# Side-chain requirements at a nanobody interface with a Cuniculiplasma TPR protein

A helical surface that mixes nonpolar and charged side chains poses a chemical problem: a binder must cover the hydrocarbon while leaving the neighbouring charges either solvated or suitably paired. The target here, a TPR repeat-containing protein from Cuniculiplasma, presents such a surface to a nanobody (VHH). All structures and binding effects described below are computed, not measured.

Target sequence: MGFLSLRRNRTKSAVVNLESENDRIEPYMVKVLEKDHEKRTMNYEKNSSLAYEYVSSSLILAEVYAKIGKMDDARKLLDSSKNEIDKIESVEKRNTMETLYGKVEKRIH

Starting nanobody: QVQLVESGGGLVQVGGSLRLSCVVSGSVSFIISIGWYRQAPGKRREMVADIFTFGITYYAGSVKGRFTISRDNAKKTSYLQMNNVKPEDTGVYYCRLGSFDSYWGQGTQVTVSS

A model of the two together, with the target as the first chain:
Amino acid sequence: MGFLSLRRNRTKSAVVNLESENDRIEPYMVKVLEKDHEKRTMNYEKNSSLAYEYVSSSLILAEVYAKIGKMDDARKLLDSSKNEIDKIESVEKRNTMETLYGKVEKRIH
Amino acid sequence: QVQLVESGGGLVQVGGSLRLSCVVSGSVSFIISIGWYRQAPGKRREMVADIFTFGITYYAGSVKGRFTISRDNAKKTSYLQMNNVKPEDTGVYYCRLGSFDSYWGQGTQVTVSS
Repeated sequence: MGFLSLRRNRTKSAVVNLESENDRIEPYMVKVLEKDHEKRTMNYEKNSSLAYEYVSSSLILAEVYAKIGKMDDARKLLDSSKNEIDKIESVEKRNTMETLYGKVEKRIH
Repeated sequence: QVQLVESGGGLVQVGGSLRLSCVVSGSVSFIISIGWYRQAPGKRREMVADIFTFGITYYAGSVKGRFTISRDNAKKTSYLQMNNVKPEDTGVYYCRLGSFDSYWGQGTQVTVSS
């Protein structure tokens, strides 16, 4: 999404509102993803083979926090997941998480 | 590329039932949830129901107890069972696939008549 598209979203009388609604993060999504991340964090603490589940929940929540302007919270999740990506055994899953990490990092910076 | 195709919309009488389907085609590397939204003329698009990959469902208060969302992972399909429909349920129903990005279907019209 380009910067010009975001600027158009400031006019209330245009179809541009469909784009801002398409990107809207609802409060229920935040709550559900927070609960899921908490659960996956607890599971990972008990079972070191669950790095993918932990990292994926962390990065998803970080992206959502960044989209709603909670940049410090997004940064914390990004940082806590950084060293755990290498512990994902599946090459395909690890590559996916590295890509997601990069997307979140870019959004925060 | 990912495509979402809704079906099952149409005319339904007040108190009746209708079942919507959303079929996902293409490859998505990571799915968070599949949900249903609706938009009535002159109103904002609103969430109706959402089902997350890990099994949690969420419903708008106005449809809770009347609508049921489900999914069939083998068919890559989400269903919205609409029971005891009311005039305020009239609108265009959109399927949304939540990944890192959001994907939307073209919508299917539901019209509740008295």

Numbering is sequential along each chain and follows no antibody scheme. In the starting model, CDR1 of the binder lies against target L33 and I60, CDR2 covers the helix from target Y28 to D36, and CDR3 reaches target E63, L100, K103 and V104. Each design is made from, and compared with, the parent sequence, meaning the best one obtained up to that point.

## Nonpolar contacts across the CDRs

Engineered into the starting sequence, I32->L and F100->M together are predicted to loosen binding greatly. Binder I32 originally rests on target L33 and I60, and binder F100 on target E63, L100, K103 and V104. The variant cannot be placed reliably on the target, so its contacts are unknown. Both replacements remain hydrophobic, which suggests that shape matters, but neither can be blamed alone. The pair is discarded.

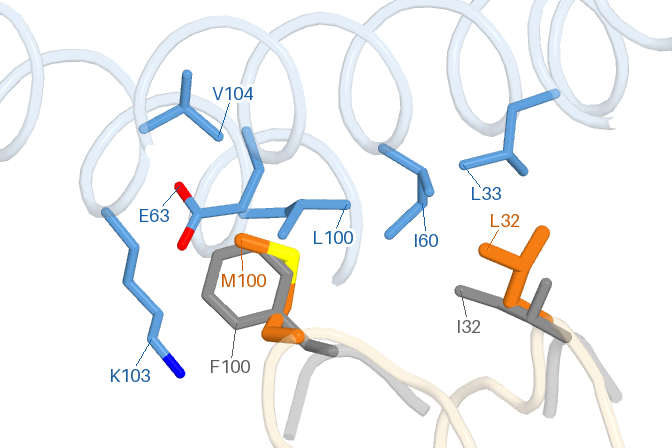
Binder F100->M and I32->L near target L33, I60, E63, L100, K103 and V104, with old side chains in gray, new ones in orange and target residues in blue. Throughout, dashed lines are the polar contacts of just the one model drawn; the text follows the consensus of the predictions, so the two can differ.

Introduced together, F52->L and F100->H give a predicted affinity that is severely compromised. In the parent sequence, binder F52 spans target Y28, M29, V32 and L33. This design removes that ring and makes the one at position 100 smaller and more polar, perhaps weakening two anchors at once. No dependable binding geometry emerges, and neither substitution is kept.

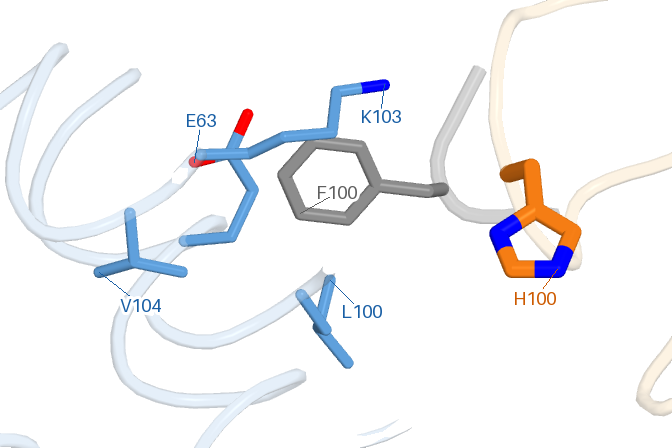
Binder F100->H, laid onto the earlier design's pose, beside target E63, L100, K103 and V104.

The design combining F30->L and S102->T is thought to leave the binder better able to bind. As the pose shifts, binder L30 retains target I60 and also reaches target L100, while T102 settles against target N22, which serine only grazes. Binder F100 gives up target V104. The added methyl group of threonine may improve packing, although this comparison cannot separate the substitutions. Both enter the parent sequence.

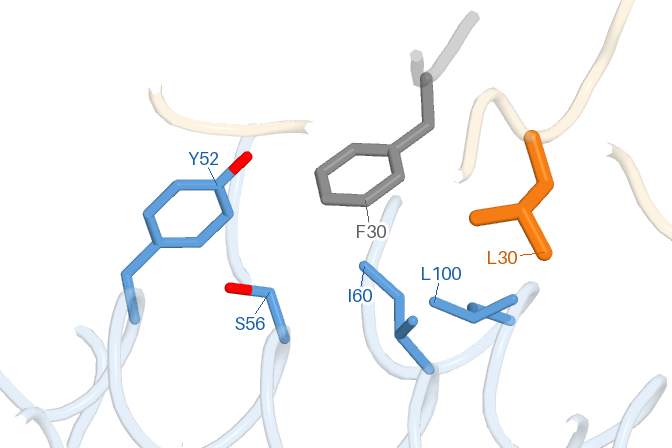
Binder F30->L with target Y52, S56, I60 and L100.

## The aromatic positions and the CDR3 flank

With Y58->M, the modelled interface is likely far worse than that of the parent sequence. Binder Y58 lies against target Y28 and V32, whereas the methionine variant has no trustworthy placement. A flexible thioether is apparently a poor substitute for a flat, rigid ring on this part of the helix, and tyrosine stays.

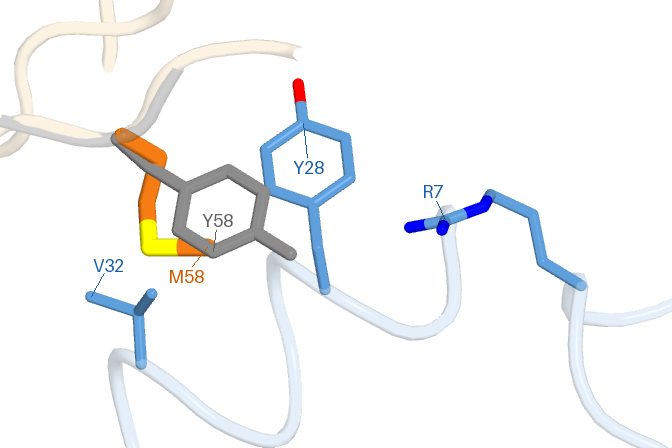
Binder Y58->M, superposed on the earlier design's pose, with target R7, Y28 and V32.

For F100->Q, the prediction is much weaker binding. Glutamine keeps the packing against target E63 and K103 and the backbone hydrogen bond to target K67, but loses target L100. The binder shifts: its R44 forms a salt bridge with target E21 and its F54 meets target I60, while T102 leaves target N22. These gains do not appear to offset the loss of phenyl-to-leucine packing, and F100 is retained.

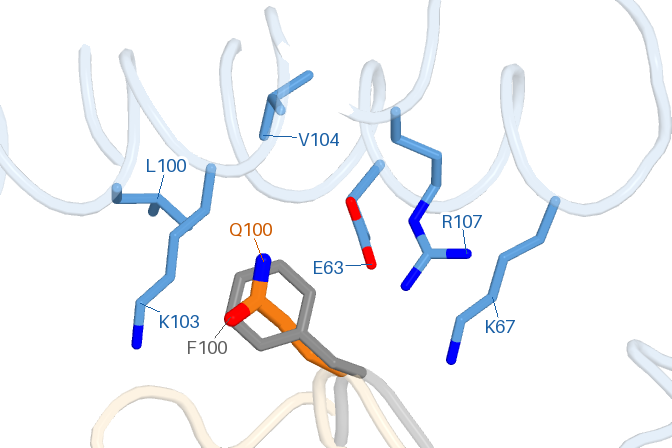
Binder F100->Q among target E63, K67, L100, K103, V104 and R107.

The F52->L variant should bind less tightly than the parent sequence. Leucine still reaches target Y28, M29, V32 and L33, but the pose moves. Binder I32 trades target L33 and I60 for V64, binder F54 gains target I60, and framework Y37 loses its hydrogen bond to target Y28. The larger ring may set the spacing that neighbouring contacts need. The substitution is not carried forward.

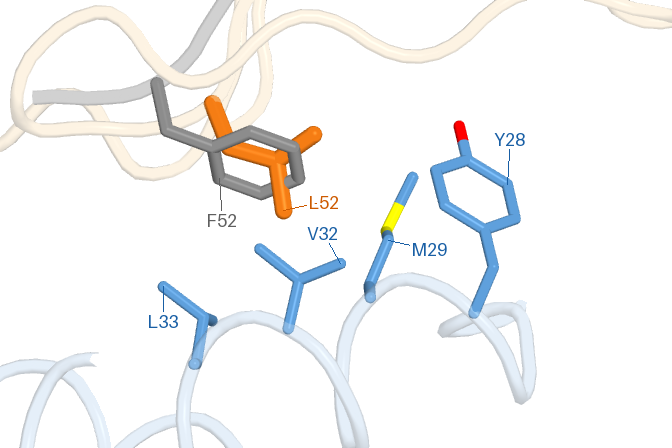
Binder F52->L against target Y28, M29, V32 and L33.

Engineered into the parent sequence, the reversion T102->S is predicted to loosen binding. Serine barely reaches target N22, and in the altered pose binder I32, F52 and F54 lose target L33, M29 and R40, respectively. New contacts, including a hydrogen bond from binder R45 to target N22, do not compensate. This design isolates the threonine methyl group as useful, possibly because it steadies the binder's orientation. T102 stays.

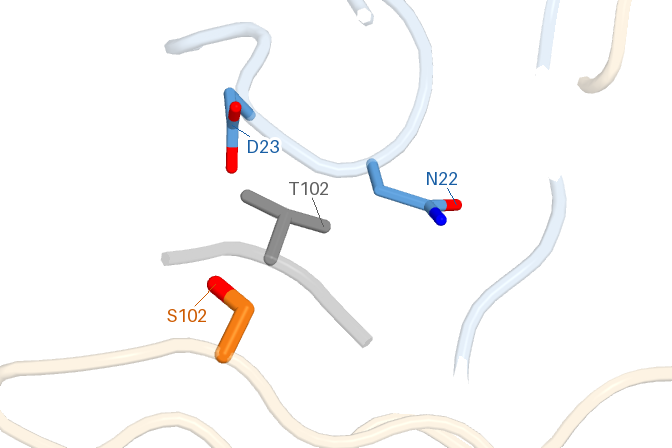
Binder T102->S next to target N22 and D23.

Introduced into the binder, F100->E gives a sharply reduced computed affinity. The parent's packing against target E63, L100 and K103 gives way to a complex too uncertain to interpret. A carboxylate here would probably be costly to bury beside a leucine and could repel target E63, despite the nearby lysines. The parent sequence is unchanged.

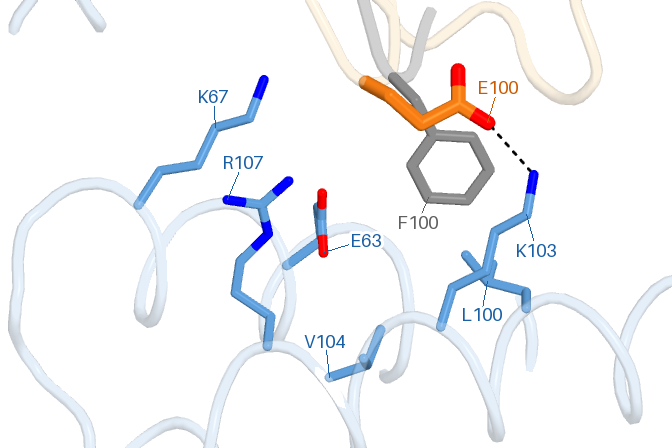
Binder F100->E with target E63, K67, L100, K103, V104 and R107.

## Around target K67 and I60

The D101->R variant is thought to leave the binder better able to engage the target. Binder D101 makes only glancing contact with target K67; arginine brushes both K67 and D23, and binder F54 gains target S56. Replacing a negative charge with a positive one near acidic target E19 and D23 may help, but such light contacts do not establish the cause. R101 joins the parent sequence.

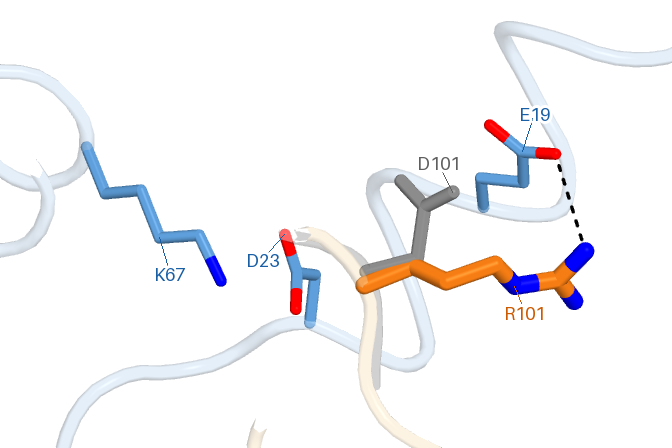
Binder D101->R near target E19, D23 and K67.

With L30->P, the computed interface is likely much poorer. Binder L30 touches target L100, whereas proline finds no consistent partner. Binder S29 also loses its hydrogen bond to target K103, and binder T53 and F54 lose target I60 and E53, respectively. Proline restricts the backbone and lacks an amide hydrogen, so it may distort CDR1. It is rejected.

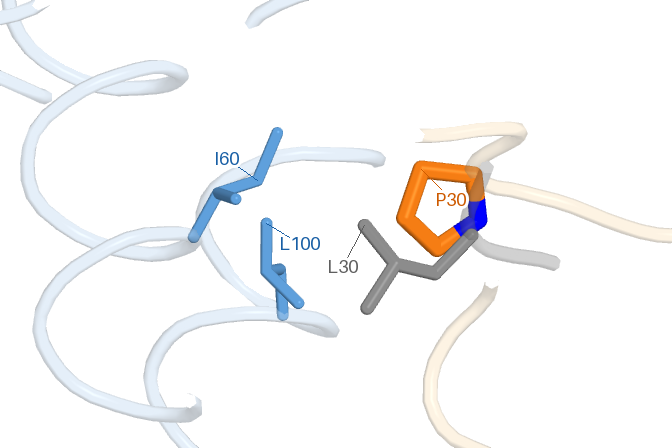
Binder L30->P with target I60 and L100.

For F100->N, the call is a large predicted loss of binding. The backbone hydrogen bond to target K67 survives, but packing against target E63, L100 and K103 disappears, as does the backbone bond from binder S99 to K67. A short polar amide seems unable to cover the surface occupied by the ring, and phenylalanine remains.

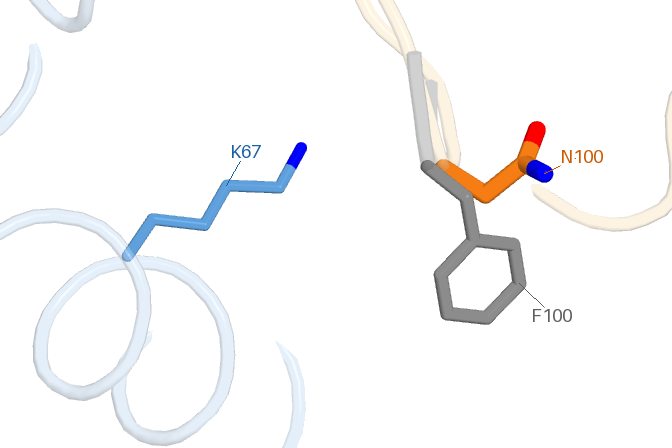
Binder F100->N beside target K67, with the old binder laid onto the new pose.

The design carrying T53->Y and Y58->N should bind far less tightly than the parent sequence. Binder Y53 contacts target I60 just as threonine does, while N58 keeps target Y28 but loses V32. The pose changes, binder D50 stops packing against target Y28, and binder F54 exchanges target E53 for D36. Loss of the ring at position 58 is a plausible cause, given Y58->M, although added bulk at 53 may contribute. Neither is kept.

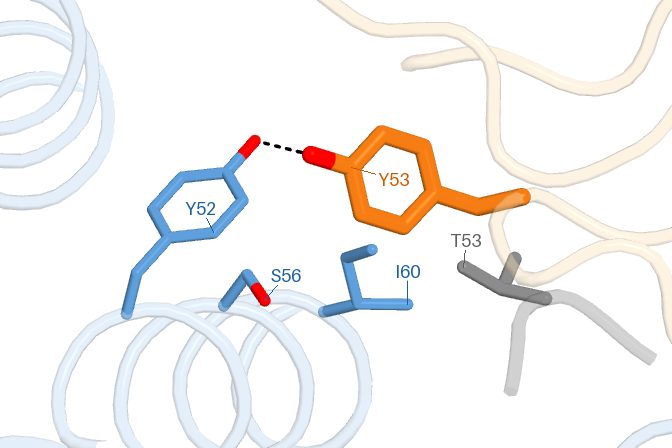
Binder T53->Y with target Y52, S56 and I60.

Engineered into the parent sequence, the reversion L30->F is predicted to preserve binding. Phenylalanine retains target L100 and adds I60, while binder T53 loses I60, so the changes may cancel. Together with T102->S, this suggests that threonine supplies most of the earlier joint gain. With no advantage to reverting, L30 stays.

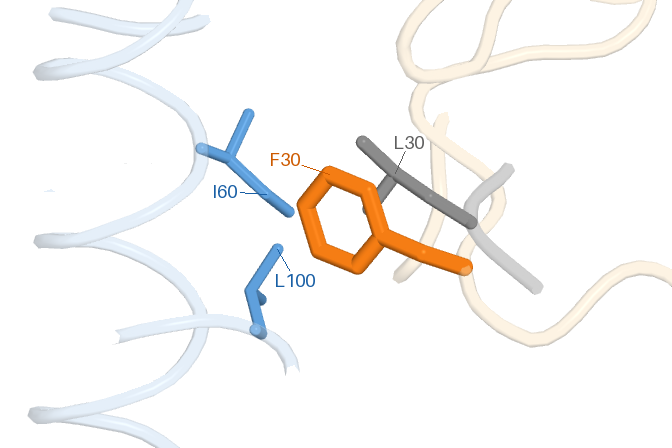
Binder L30->F beside target I60 and L100.

Introduced into the binder, S99->G gives a modelled affinity that is essentially conserved. Position 99 hydrogen-bonds to target K67 through its backbone, and glycine does the same, which probably explains why the side chain is dispensable. Binder F54 loses target E53 at no evident cost. The parent sequence keeps serine.

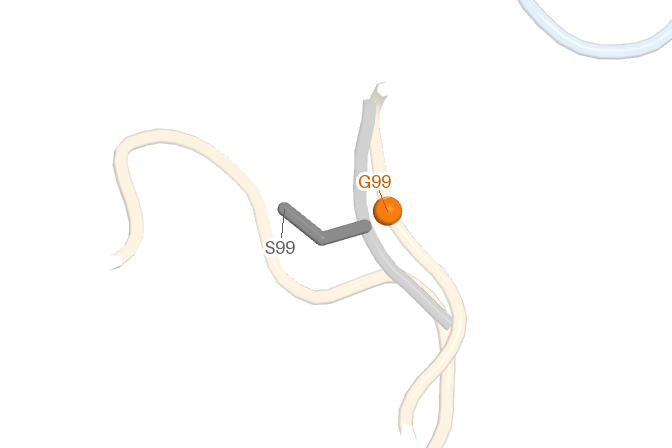
Binder S99->G, with no target residue close enough to be drawn.

## The target Y28 helix and adjoining surfaces

The combination of F54->P and Y58->M is expected to leave the binder much less able to bind. Binder F54 covers target R40, E53 and S56, whereas proline meets D36 and R40. Binder M58 still touches target Y28 and V32, but the pose shifts, and binder I32, D50 and R96 lose packing against target L33, Y28 and M29, respectively. Because Y58->M is damaging alone, the share due to proline is unclear. Both are dropped.

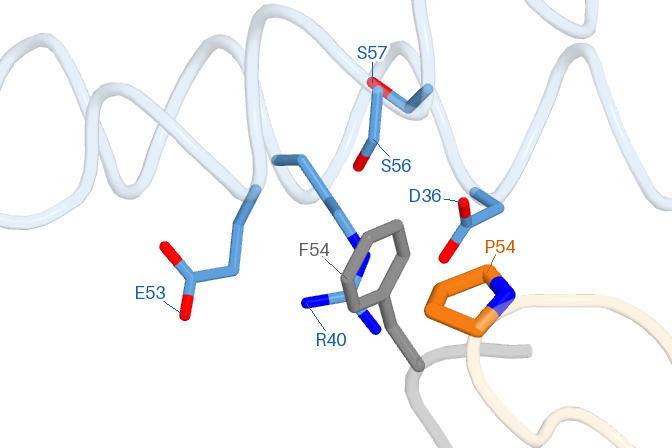
Binder F54->P with target D36, R40, E53, S56 and S57.

With G98->V, the modelled interface is likely better than that of the parent sequence. Glycine has no persistent target contact, while valine packs against target M29. Its branched hydrocarbon plausibly fills unused space beside the methionine, outweighing a lost hydrogen bond between binder T102 and target D23. V98 is carried forward.

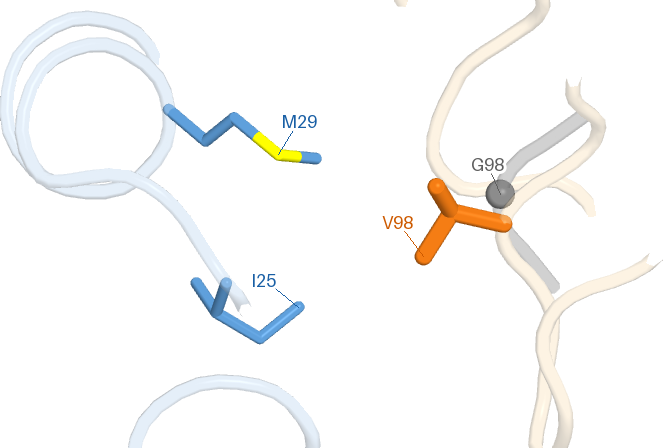
Binder G98->V near target I25 and M29.

For F52->M with Y58->D, the prediction is far weaker binding. Binder M52 holds target Y28, M29 and V32 but loses L33, and binder D58 holds target Y28 but loses V32. In the shifted complex, binder V98 and F100 part from target M29 and R107, respectively. Removing both rings and placing a charge by a nonpolar patch probably undermines packing, though the individual effects are unresolved. The parent sequence stands.

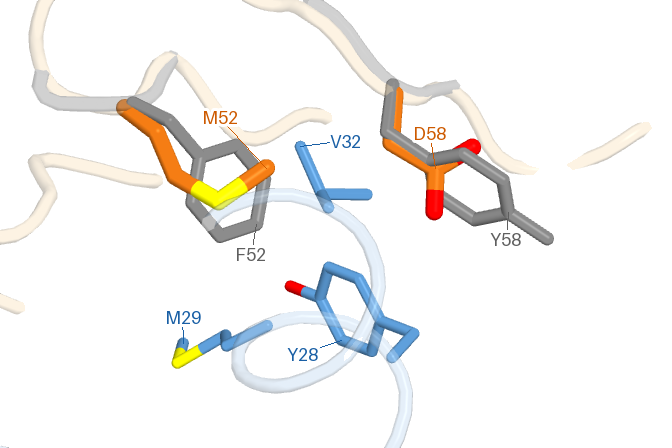
Binder F52->M and Y58->D at target Y28, M29 and V32, with the old binder superposed on the new pose.

The D50->Y variant should bind much less tightly than the parent sequence. Binder D50 both hydrogen-bonds to and packs against target Y28; tyrosine instead bonds to target E26 and lies against E26 and M29. Binder R96 gains a salt bridge to target E26 and a hydrogen bond to the backbone of target R24, yet binder M47 and F52 both lose Y28. The bulky ring may displace this target tyrosine from its seat, and aspartate is retained.

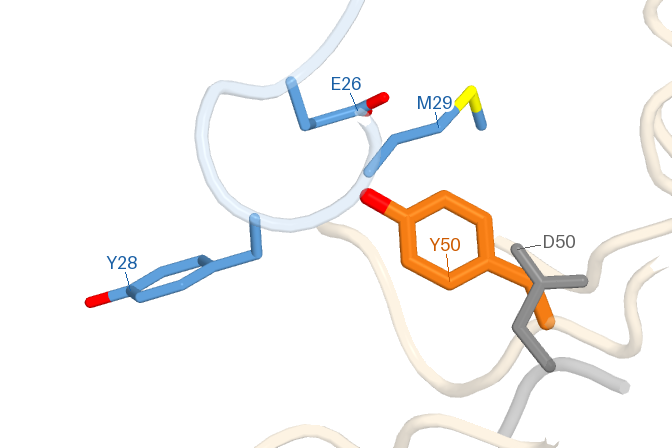
Binder D50->Y with target E26, Y28 and M29.

Engineered into the parent sequence, L30->M is predicted to leave binding about unchanged. Methionine keeps target L100 and extends to target L59 and I60. The wider contact brings no clear benefit, perhaps because ordering a flexible chain has a cost, and leucine is kept.

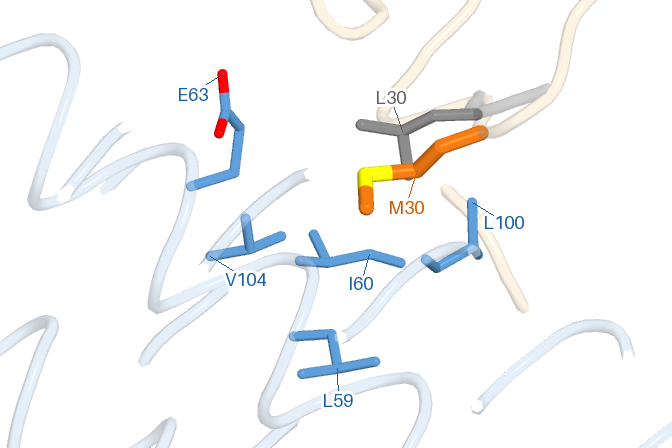
Binder L30->M among target L59, I60, E63, L100 and V104.

## The interface as a whole

The best design carries F30->L, G98->V, D101->R and S102->T. It is predicted to bind far better than the starting nanobody, and its interface is modelled with confidence.

Final sequence: QVQLVESGGGLVQVGGSLRLSCVVSGSVSLIISIGWYRQAPGKRREMVADIFTFGITYYAGSVKGRFTISRDNAKKTSYLQMNNVKPEDTGVYYCRLVSFRTYWGQGTQVTVSS

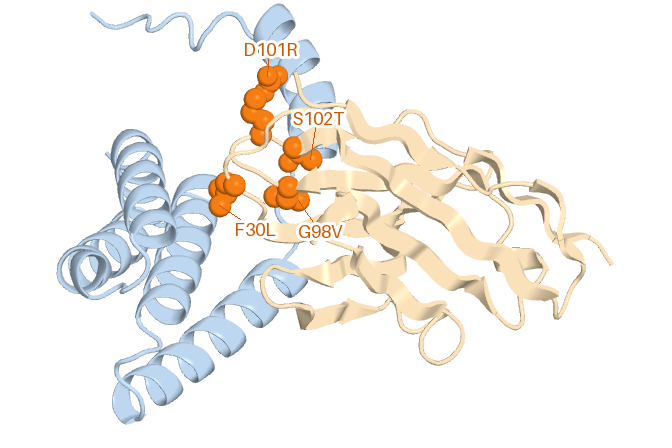
The whole final complex, with the target in pale blue, the binder in pale orange and side chains that differ from the start as orange spheres.

The predictions favor aromatic side chains on two separate patches. Binder F52 and Y58 cover the helix around target Y28 and V32, while binder F100 lies against target L100 and V104 and the flanking E63, K103 and R107. Every design that replaces one of these rings fares worse. Target Y28 also appears to need a small hydrogen-bonding partner at binder position 50, where aspartate works alongside binder M47 and R96. Binder I32, T53 and F54 add packing, but they are changed only in pairs with other residues, so their own requirements remain uncertain.

Around this core, the models favor small branched side chains, with valine at binder position 98 against target M29 and threonine at 102 near target N22, as well as arginine over aspartate at 101. Position 30 accepts leucine, phenylalanine or methionine about equally, and position 99, which binds through its backbone, accepts serine or glycine. The changes to avoid are proline at 30, a bulky ring at 50, loss of the rings at 52 and 58, and polar or acidic residues at 100. In these predictions, new salt bridges elsewhere do not make up for disturbed aromatic packing.